The target is a bacterial PilZ domain-containing protein.

Target sequence: MDLLKIMRRLFRPRMNPRFYVDKGVFVVVEPYTIEGRKVQMLDISEGGCAFIYSGSKEELEESGILSLQYKDIPYLERVEFVTKSDNLLSVTKDKKEQLRRRSVEFKWLGVFDRKKLKSFIKRNVVGRVS

Starting binder sequence: SEIDFDNLELVGAYVDIDEDKIRLFFDFVSKSPDGQDYDANITFPKSQKEEAIEFIQGMMDLFKDNPKGLEELKRLLKEVEQ

This is the structural model for those sequences.
């Protein structure tokens, strides 16, 4: 198996660069429901973000609404998302709790929301993902 | 233009396992300031778990001089072997 040849076929260029964010940056998934959850954002781009959470994959819907906030200040609300991937990062030693990474794509952002997103990114990034 | 693996940093390696598939995801960022970043993924049927493990092990050899990438690949291998 020629891994380099295989990998070259599988490579997909990214349209939007990703940026690591300050630890004060959160996503609230489904903020308008009882199941609303505040989770730690890892990185963000103009096209989506990634966050970590504890629980099973099925505890979060594949698509829905999220909001972005910094230190409990909401910055962008009612962002529609769909899930790109949801991956297991670790399980506790007693195997009772999973730590998971979810990557989501933002859908149907209007002009105002795009401007707010760009401002949010500019204010809260700590460096390009490397 | 050609993809130069020496100019790419492997920064993430992840798995999604469902009832019939093992999906591996890899994130690459350019070492050059304005370089092109890439994603890659590959899917194995669960009956080919050993092939998925061999793929990850090959990646570990390919990126053995990339400490961050190697750590990601070791974690990925642990999750697939379970």
């Amino acid at each position: 198996m020629d891994l380099l040849k295989i990998m070259r076929r599988l490579f997909r260029p990214r349209m939007n660069p990703r940026f690591y964010v300050d630890k004060g940056v959160f996503v609230v998934v489904e903020p308008y429901t009882i199941e609303g959850r505040k989770v730690q954002m890892l990185d963000i781009s103009e096209g989506g973000c990634a966050f970590i959470y504890s629980g099973s994959k099925e505890e979060l819907e594949e698509s829905g609404i999220l909001s972005l906030q910094y230190k409990d200040i909401p910055y962008l609300e009612r962002v529609e998302f769909v899930t790109k991937s949801d991956n297991l990062l670790s399980v506790t030693k007693d195997k009772k709790e999973q730590l998971r990474r979810r990557s989501v794509e933002f859908k149907w952002l209007g002009v105002f929301d795009r401007k707010k997103l760009k401002s949010f990114i500019k204010r809260n990034v700590v460096g390009r993902v490397s | 233009s050609e993809i130069d693996f020496d100019n790419l940093e492997l920064v993430g390696a992840y798995v999604d396992i469902d009832e019939d598939k093992i999906r591996l995801f890899f994130d690459f960022v350019s070492k050059s300031p304005d370089g092109q970043d890439y994603d890659a993924n590959i899917t194995f049927p669960k009956s080919q778990k050993e092939e998925a493990i061999e793929f990850i092990q090959g990646m570990m050899d390919l990126f053995k001089d990339n400490p961050k990438g190697l750590e990601e690949l070791k974690r990925l291998l642990k999750e697939v072997e379970q």

The structures and every binding effect described here are computed, the latter from how a structure prediction model scores the interface; nothing was measured.

## Step 1: E79->L

Residue 79 sits on the binder's second helix, where the parent's glutamate only grazes the target's L88, L89 and S90. Under E79->L, binding to the target is predicted to be better. The new leucine rests firmly against L88 and L89. A likely reason is that a greasy side chain suits two target leucines better than a charged one. L79 is carried forward into the new parent.

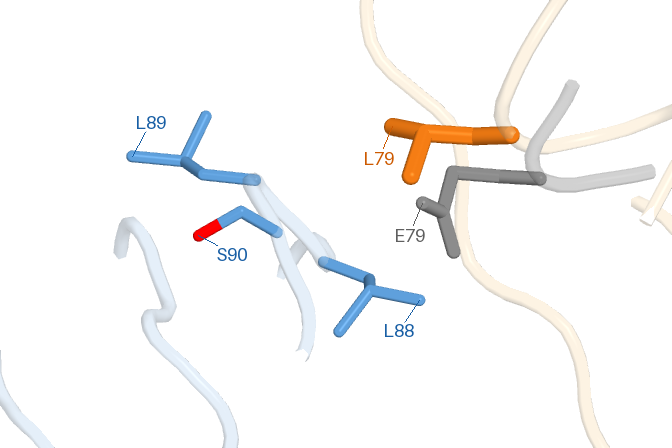
E79->L beside the target's L88, L89 and S90, with the old side chain in gray, the new one in orange and the target in blue. These views use one predicted model apiece and draw its polar contacts as dashes; some don't hold up in repeat predictions, and the text doesn't count them.

## Step 2: E9->T/Q36->D/D39->Q/K68->T

Four mutations arrive together. E9, on strand 1, has no steady contact with the target. Q36, in a loop, touches P13 and hydrogen-bonds the backbone of R14. D39, on strand 3, pairs with R12 backbone to backbone and forms salt bridges with R14 and K84. K68, on helix 2, hydrogen-bonds Y20 and the backbone of S130.

The combined variant is likely to bind the target less avidly than the parent. Q39 keeps the backbone pairing but loses both salt bridges, while D36 and T68 have no steady target contacts. A new salt bridge from the binder's E2 to R8 does not make up the difference. Losing a negative charge opposite R14 and K84 probably hurts, though the four effects cannot be separated. The parent stays.

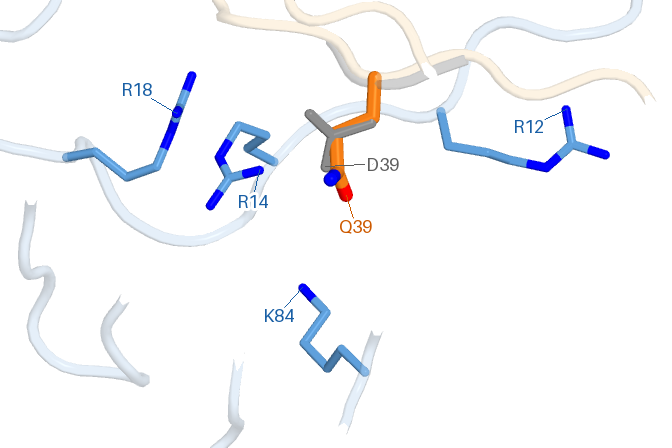
D39->Q near the target's R12, R14, R18 and K84.

## Step 3: D37->E/F55->D

D37, on strand 3, pairs with R14 through the backbone and forms a salt bridge with R128. F55, on helix 1, lies against L3 and M7.

This pair of mutations leaves the binder a weaker binder, by prediction. E37 keeps the backbone pairing and now forms salt bridges with R14 and R18 rather than R128. D55 still touches L3 but loses M7. A small, charged side chain is probably a poor partner for those hydrophobic residues, but this test alone cannot assign the blame. The parent is unchanged.

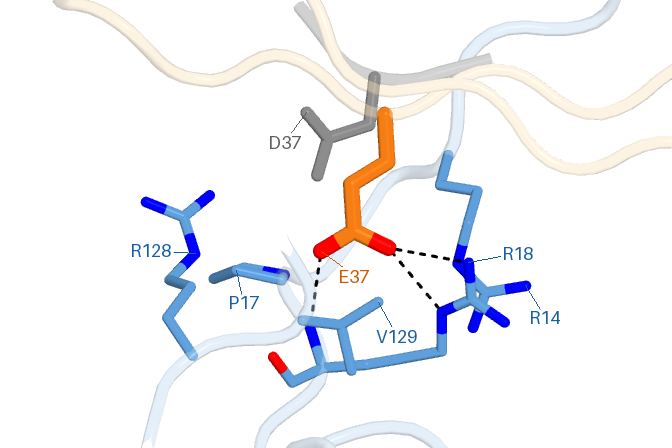
D37->E near the target's R14, P17, R18, R128 and V129.

## Step 4: V11->T/I17->L/D37->E/D39->E

V11, on strand 1, touches S130, and I17, on the same strand, has no steady target contact. D37 and D39 are the strand 3 acids met above, facing R14, R128 and K84.

Under these four mutations, binding to the target is predicted to be better. E37 reaches R14, R18 and R128 with salt bridges and also hydrogen-bonds the backbone of R18. E39 keeps the salt bridges D39 had, T11 still meets S130, and L17 just brushes L88. The longer acid at 37 may simply reach more of the arginines, though the gain belongs to the set as a whole. All four mutations are carried forward.

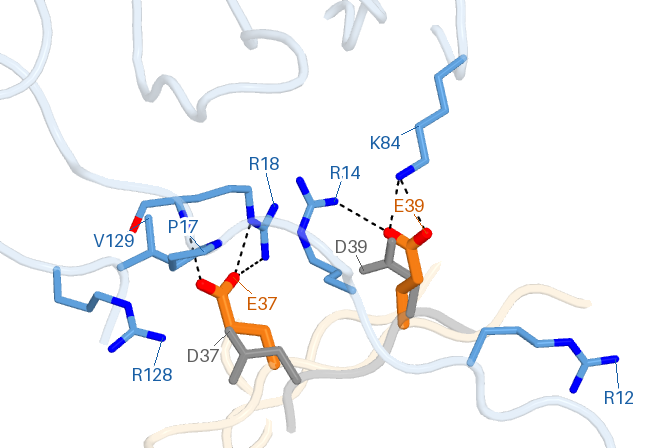
D37->E and D39->E among the target's R12, R14, P17, R18, K84, R128 and V129.

## Step 5: F25->Q

F25, on strand 2, lies against the target's S85 and N87. The F25->Q variant is likely to bind the target about as well as the parent. Q25 swaps the phenylalanine's contacts for a hydrogen bond to N87. A polar side chain suits these polar neighbors, which may offset the lost aromatic surface. The parent keeps F25.

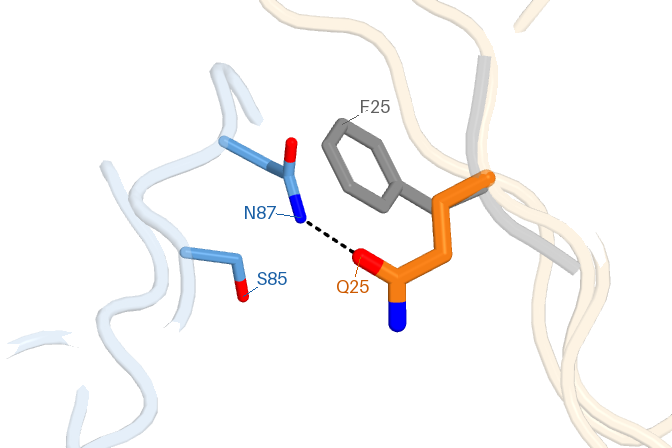
F25->Q beside the target's S85 and N87.

## Step 6: E9->R/F25->Q

The same change at 25 returns, now with a mutation at E9, the strand 1 residue without a steady target contact.

Together, E9->R/F25->Q leaves the binder a stronger binder, by prediction. Q25 hydrogen-bonds both S85 and N87, while R9 comes only lightly against S130. Since F25->Q alone made little difference, R9 probably contributes, but it was not tested alone and its slight contact does not explain the gain. Both mutations are carried forward.

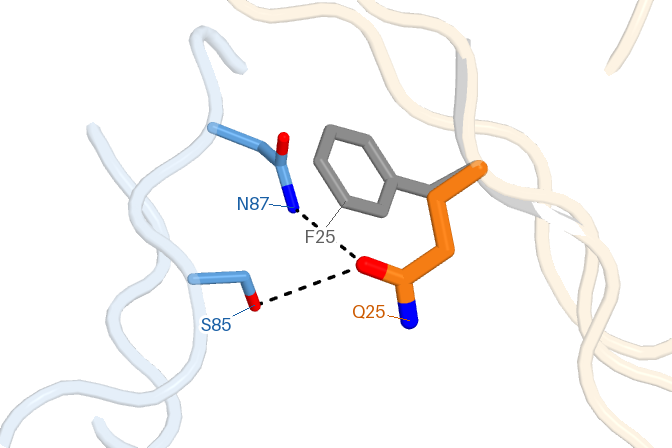
F25->Q, as modelled together with E9->R, beside the target's S85 and N87.

## Step 7: I3->L/L79->F

I3, in a loop near the start of the binder, makes a backbone hydrogen bond to R8 and touches R8 and F11. L79 is the helix 2 leucine resting on L88 and L89.

Under I3->L/L79->F, binding to the target is predicted to be far worse. L3 keeps F11 but loses both contacts with R8; F79 keeps both leucines and adds S90. The bulkier ring may fit less comfortably, but the contacts do not account for so large a drop. The parent stays.

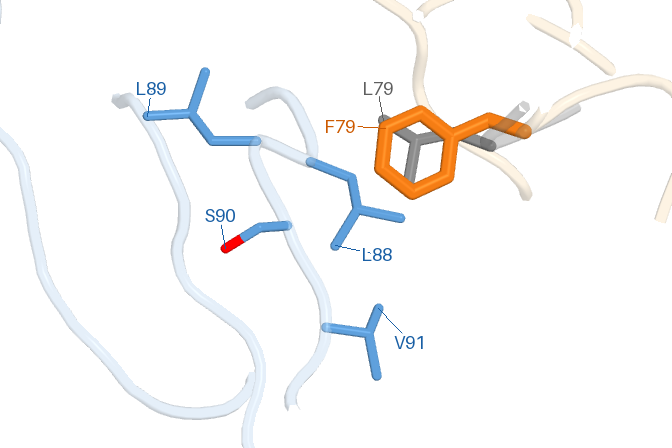
L79->F near the target's L88, L89, S90 and V91.

## Step 8: Y14->W/A40->W/L62->M/L79->D

Y14, on strand 1, touches N87, L89 and R101. A40, on strand 3, meets L10. L62, on helix 1, sits against L3 and L4, and L79 again covers L88 and L89.

This four-mutation variant is likely to bind the target far less avidly than the parent. The model cannot place it with confidence, so there are no new contacts to interpret. Plausible burdens are tryptophan's bulk in place of a small alanine and a charge facing two leucines, but neither was isolated. The parent stays.

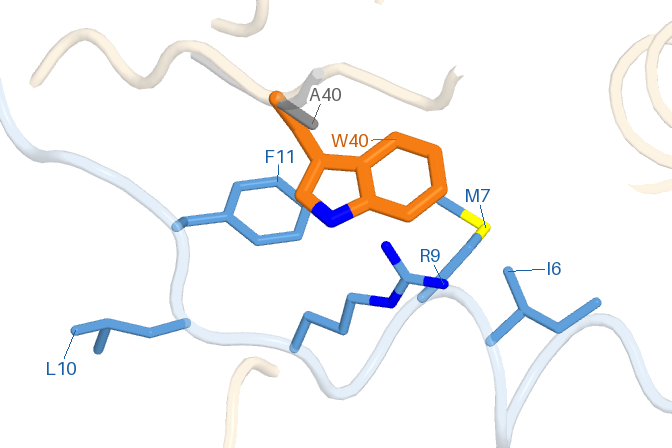
A40->W near the target's I6, M7, R9, L10 and F11.

## Step 9: V15->H

V15, on strand 1, pairs with the target's L88 backbone to backbone. V15->H leaves the binder a much weaker binder, by prediction, and its placement on the target is uncertain. Histidine has a backbone too, so the trouble probably lies in replacing a compact, greasy side chain with a larger, polar one. The parent keeps V15.

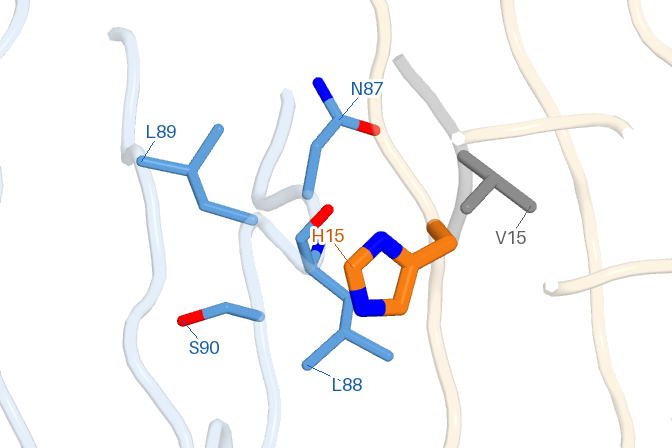
V15->H, laid onto the earlier design's pose, near the target's N87, L88, L89 and S90.

## Step 10: I42->H

I42, on strand 3, rests against the target's L10. Under I42->H, binding to the target is predicted to be essentially unaffected. H42 still touches L10 and adds I6. Histidine's ring perhaps offers enough surface to stand in for isoleucine here. The parent keeps I42.

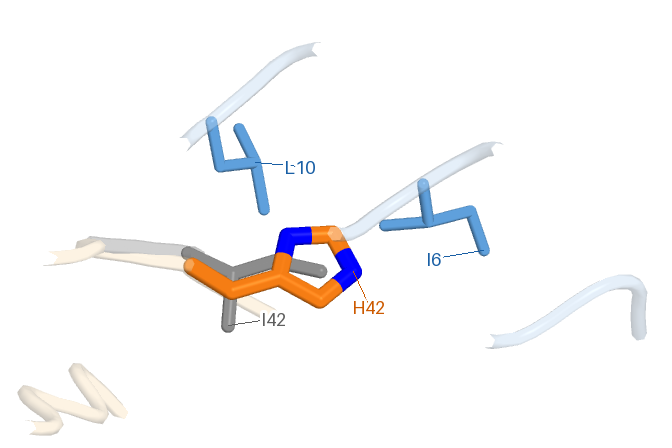
I42->H beside the target's I6 and L10.

## Step 11: E37->R/E39->K

Both strand 3 acids change. E37 forms salt bridges with R14 and R18; E39 does so with R14 and K84. Each also pairs with the target's backbone.

The E37->R/E39->K variant is likely to bind the target far less avidly than the parent, and the model finds no reliable placement for it. The probable reason is repulsion: positive side chains now face a positive patch. The parent keeps both glutamates.

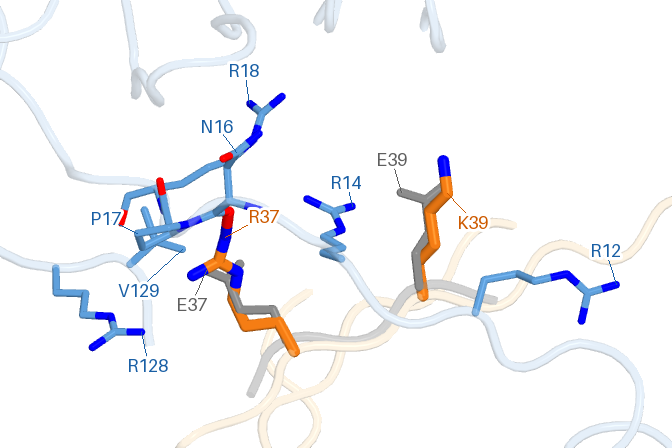
E37->R and E39->K among the target's R12, R14, N16, P17, R18, R128 and V129.

## Step 12: Q82->F

Q82, the binder's last residue, lightly brushes V91 and K95. Q82->F leaves the binder an equally good binder, by prediction. F82 lies more fully against V91, K93 and K95, yet the added contact brings no predicted gain. Perhaps an aromatic ring profits little beside two charged lysines. The parent keeps Q82.

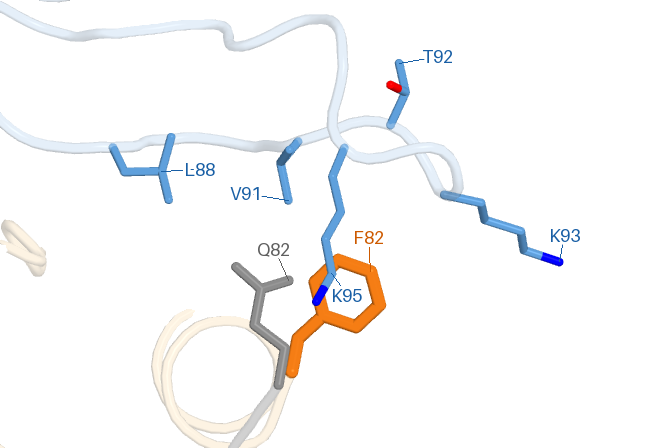
Q82->F near the target's L88, V91, T92, K93 and K95.

## Step 13: D34->E/Y38->W

D34, in a loop, makes a backbone hydrogen bond to R128. Y38, on strand 3, lies against F11, R12 and P13.

Under D34->E/Y38->W, binding to the target is predicted to be much the same. E34 keeps its hydrogen bond and W38 keeps all three neighbors. One large aromatic ring probably substitutes well for another. The parent stays.

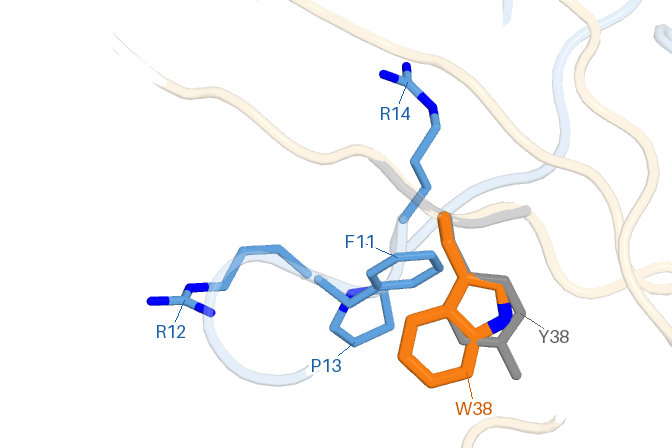
Y38->W beside the target's F11, R12, P13 and R14.

## Step 14: E37->W/N41->F

E37 is the glutamate bridging to R14 and R18. N41, further along strand 3, only skims L10.

The E37->W/N41->F variant is likely to bind the target far less avidly than the parent. W37 retains the backbone pairing with R14 and touches P17 and V129, but has no salt bridges; F41 still only skims L10. Bulk probably cannot replace negative charge among arginines, though the two mutations were not separated. The parent stays.

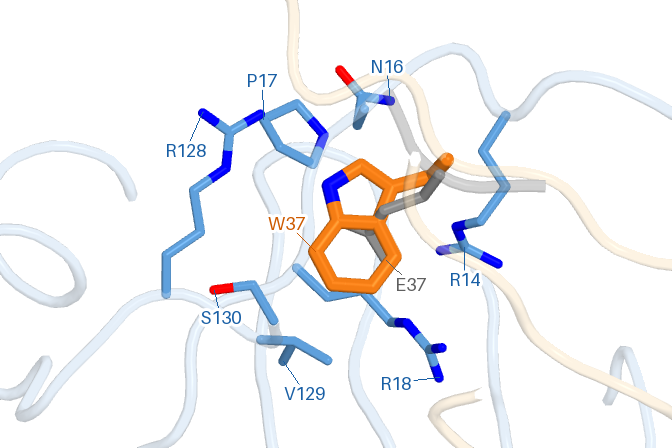
E37->W among the target's R14, N16, P17, R18, R128, V129 and S130.

## Step 15: I22->K

I22, on strand 2, has no steady contact with the target. I22->K nevertheless leaves the binder a much weaker binder, by prediction, with no trustworthy placement. Because I22 does not touch the target, the harm may come from putting a charge where the binder's own fold prefers a greasy residue. The parent keeps I22.

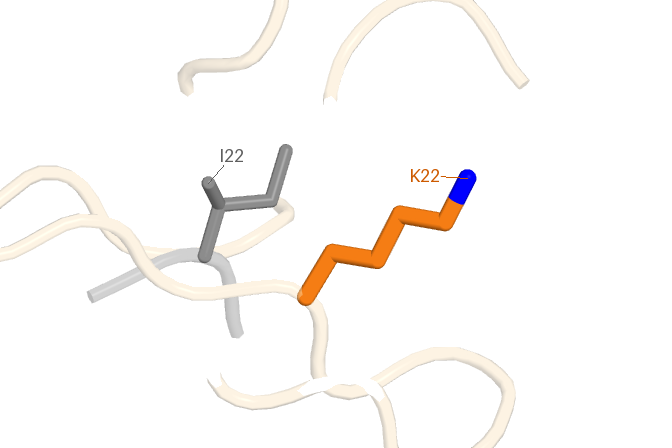
I22->K, laid onto the earlier design's pose, with no target residue close enough to be drawn.

## Step 16: E37->D

This mutation restores the shorter acid at 37, where E37 has salt bridges with R14 and R18 and hydrogen-bonds the backbone of R18.

Under E37->D, binding to the target is predicted to be worse. D37 keeps the backbone contacts and the bridge to R18, but trades R14 for R128. The charge is the same, so the shorter reach is the likely cause. The parent keeps E37.

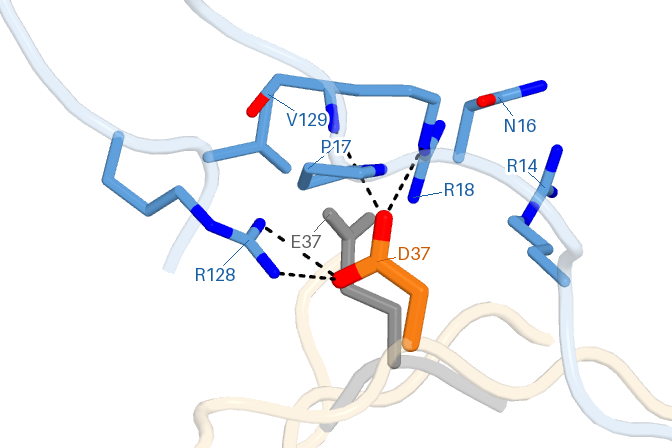
E37->D among the target's R14, N16, P17, R18, R128 and V129.

The best design overall is therefore the one from step 6, predicted to bind far better than the start. It carries E9->R, V11->T, I17->L, F25->Q, D37->E, D39->E and E79->L.

Final binder sequence: SEIDFDNLRLTGAYVDLDEDKIRLQFDFVSKSPDGQEYEANITFPKSQKEEAIEFIQGMMDLFKDNPKGLEELKRLLKLVEQ

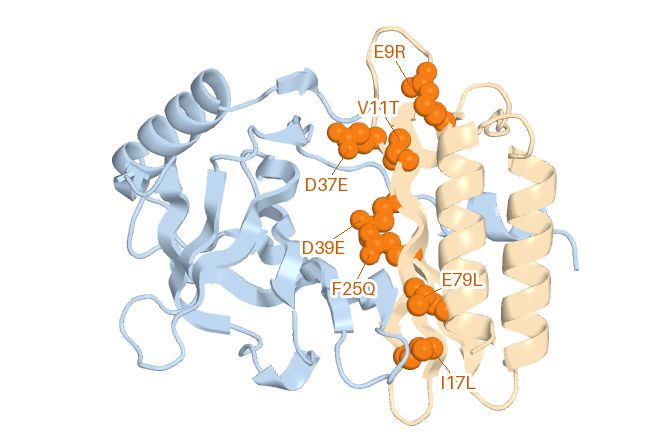
The whole final complex, with the target in pale blue, the binder in pale orange and the side chains that differ from the start as orange spheres.

## What this target wants from a binder

The predictions favor negative charge on strand 3, facing the target's R14, R18 and K84. At 37, glutamate is the clearest choice: aspartate alone is predicted to be worse, and arginine and tryptophan each appear in much weaker variants. At 39, an acid also looks right, although glutamine and lysine were tried only alongside other mutations.

They also favor greasy side chains over the target's hydrophobic surfaces. Leucine at 79 suits L88 and L89; phenylalanine and aspartate there came only in poorer combinations. An aromatic at 55 covers L3 and M7, and aspartate is a doubtful replacement. At 38, tyrosine and tryptophan seem interchangeable.

Some positions are forgiving: 25 accepts phenylalanine or glutamine, 42 isoleucine or histidine, and 82 glutamine or phenylalanine. Arginine at 9 looks helpful, but was never isolated.

Avoid positive charge against the arginine patch, histidine at 15 and lysine at 22, even though 22 has no steady target contact. And don't count contacts alone: F82 gains them without any predicted benefit.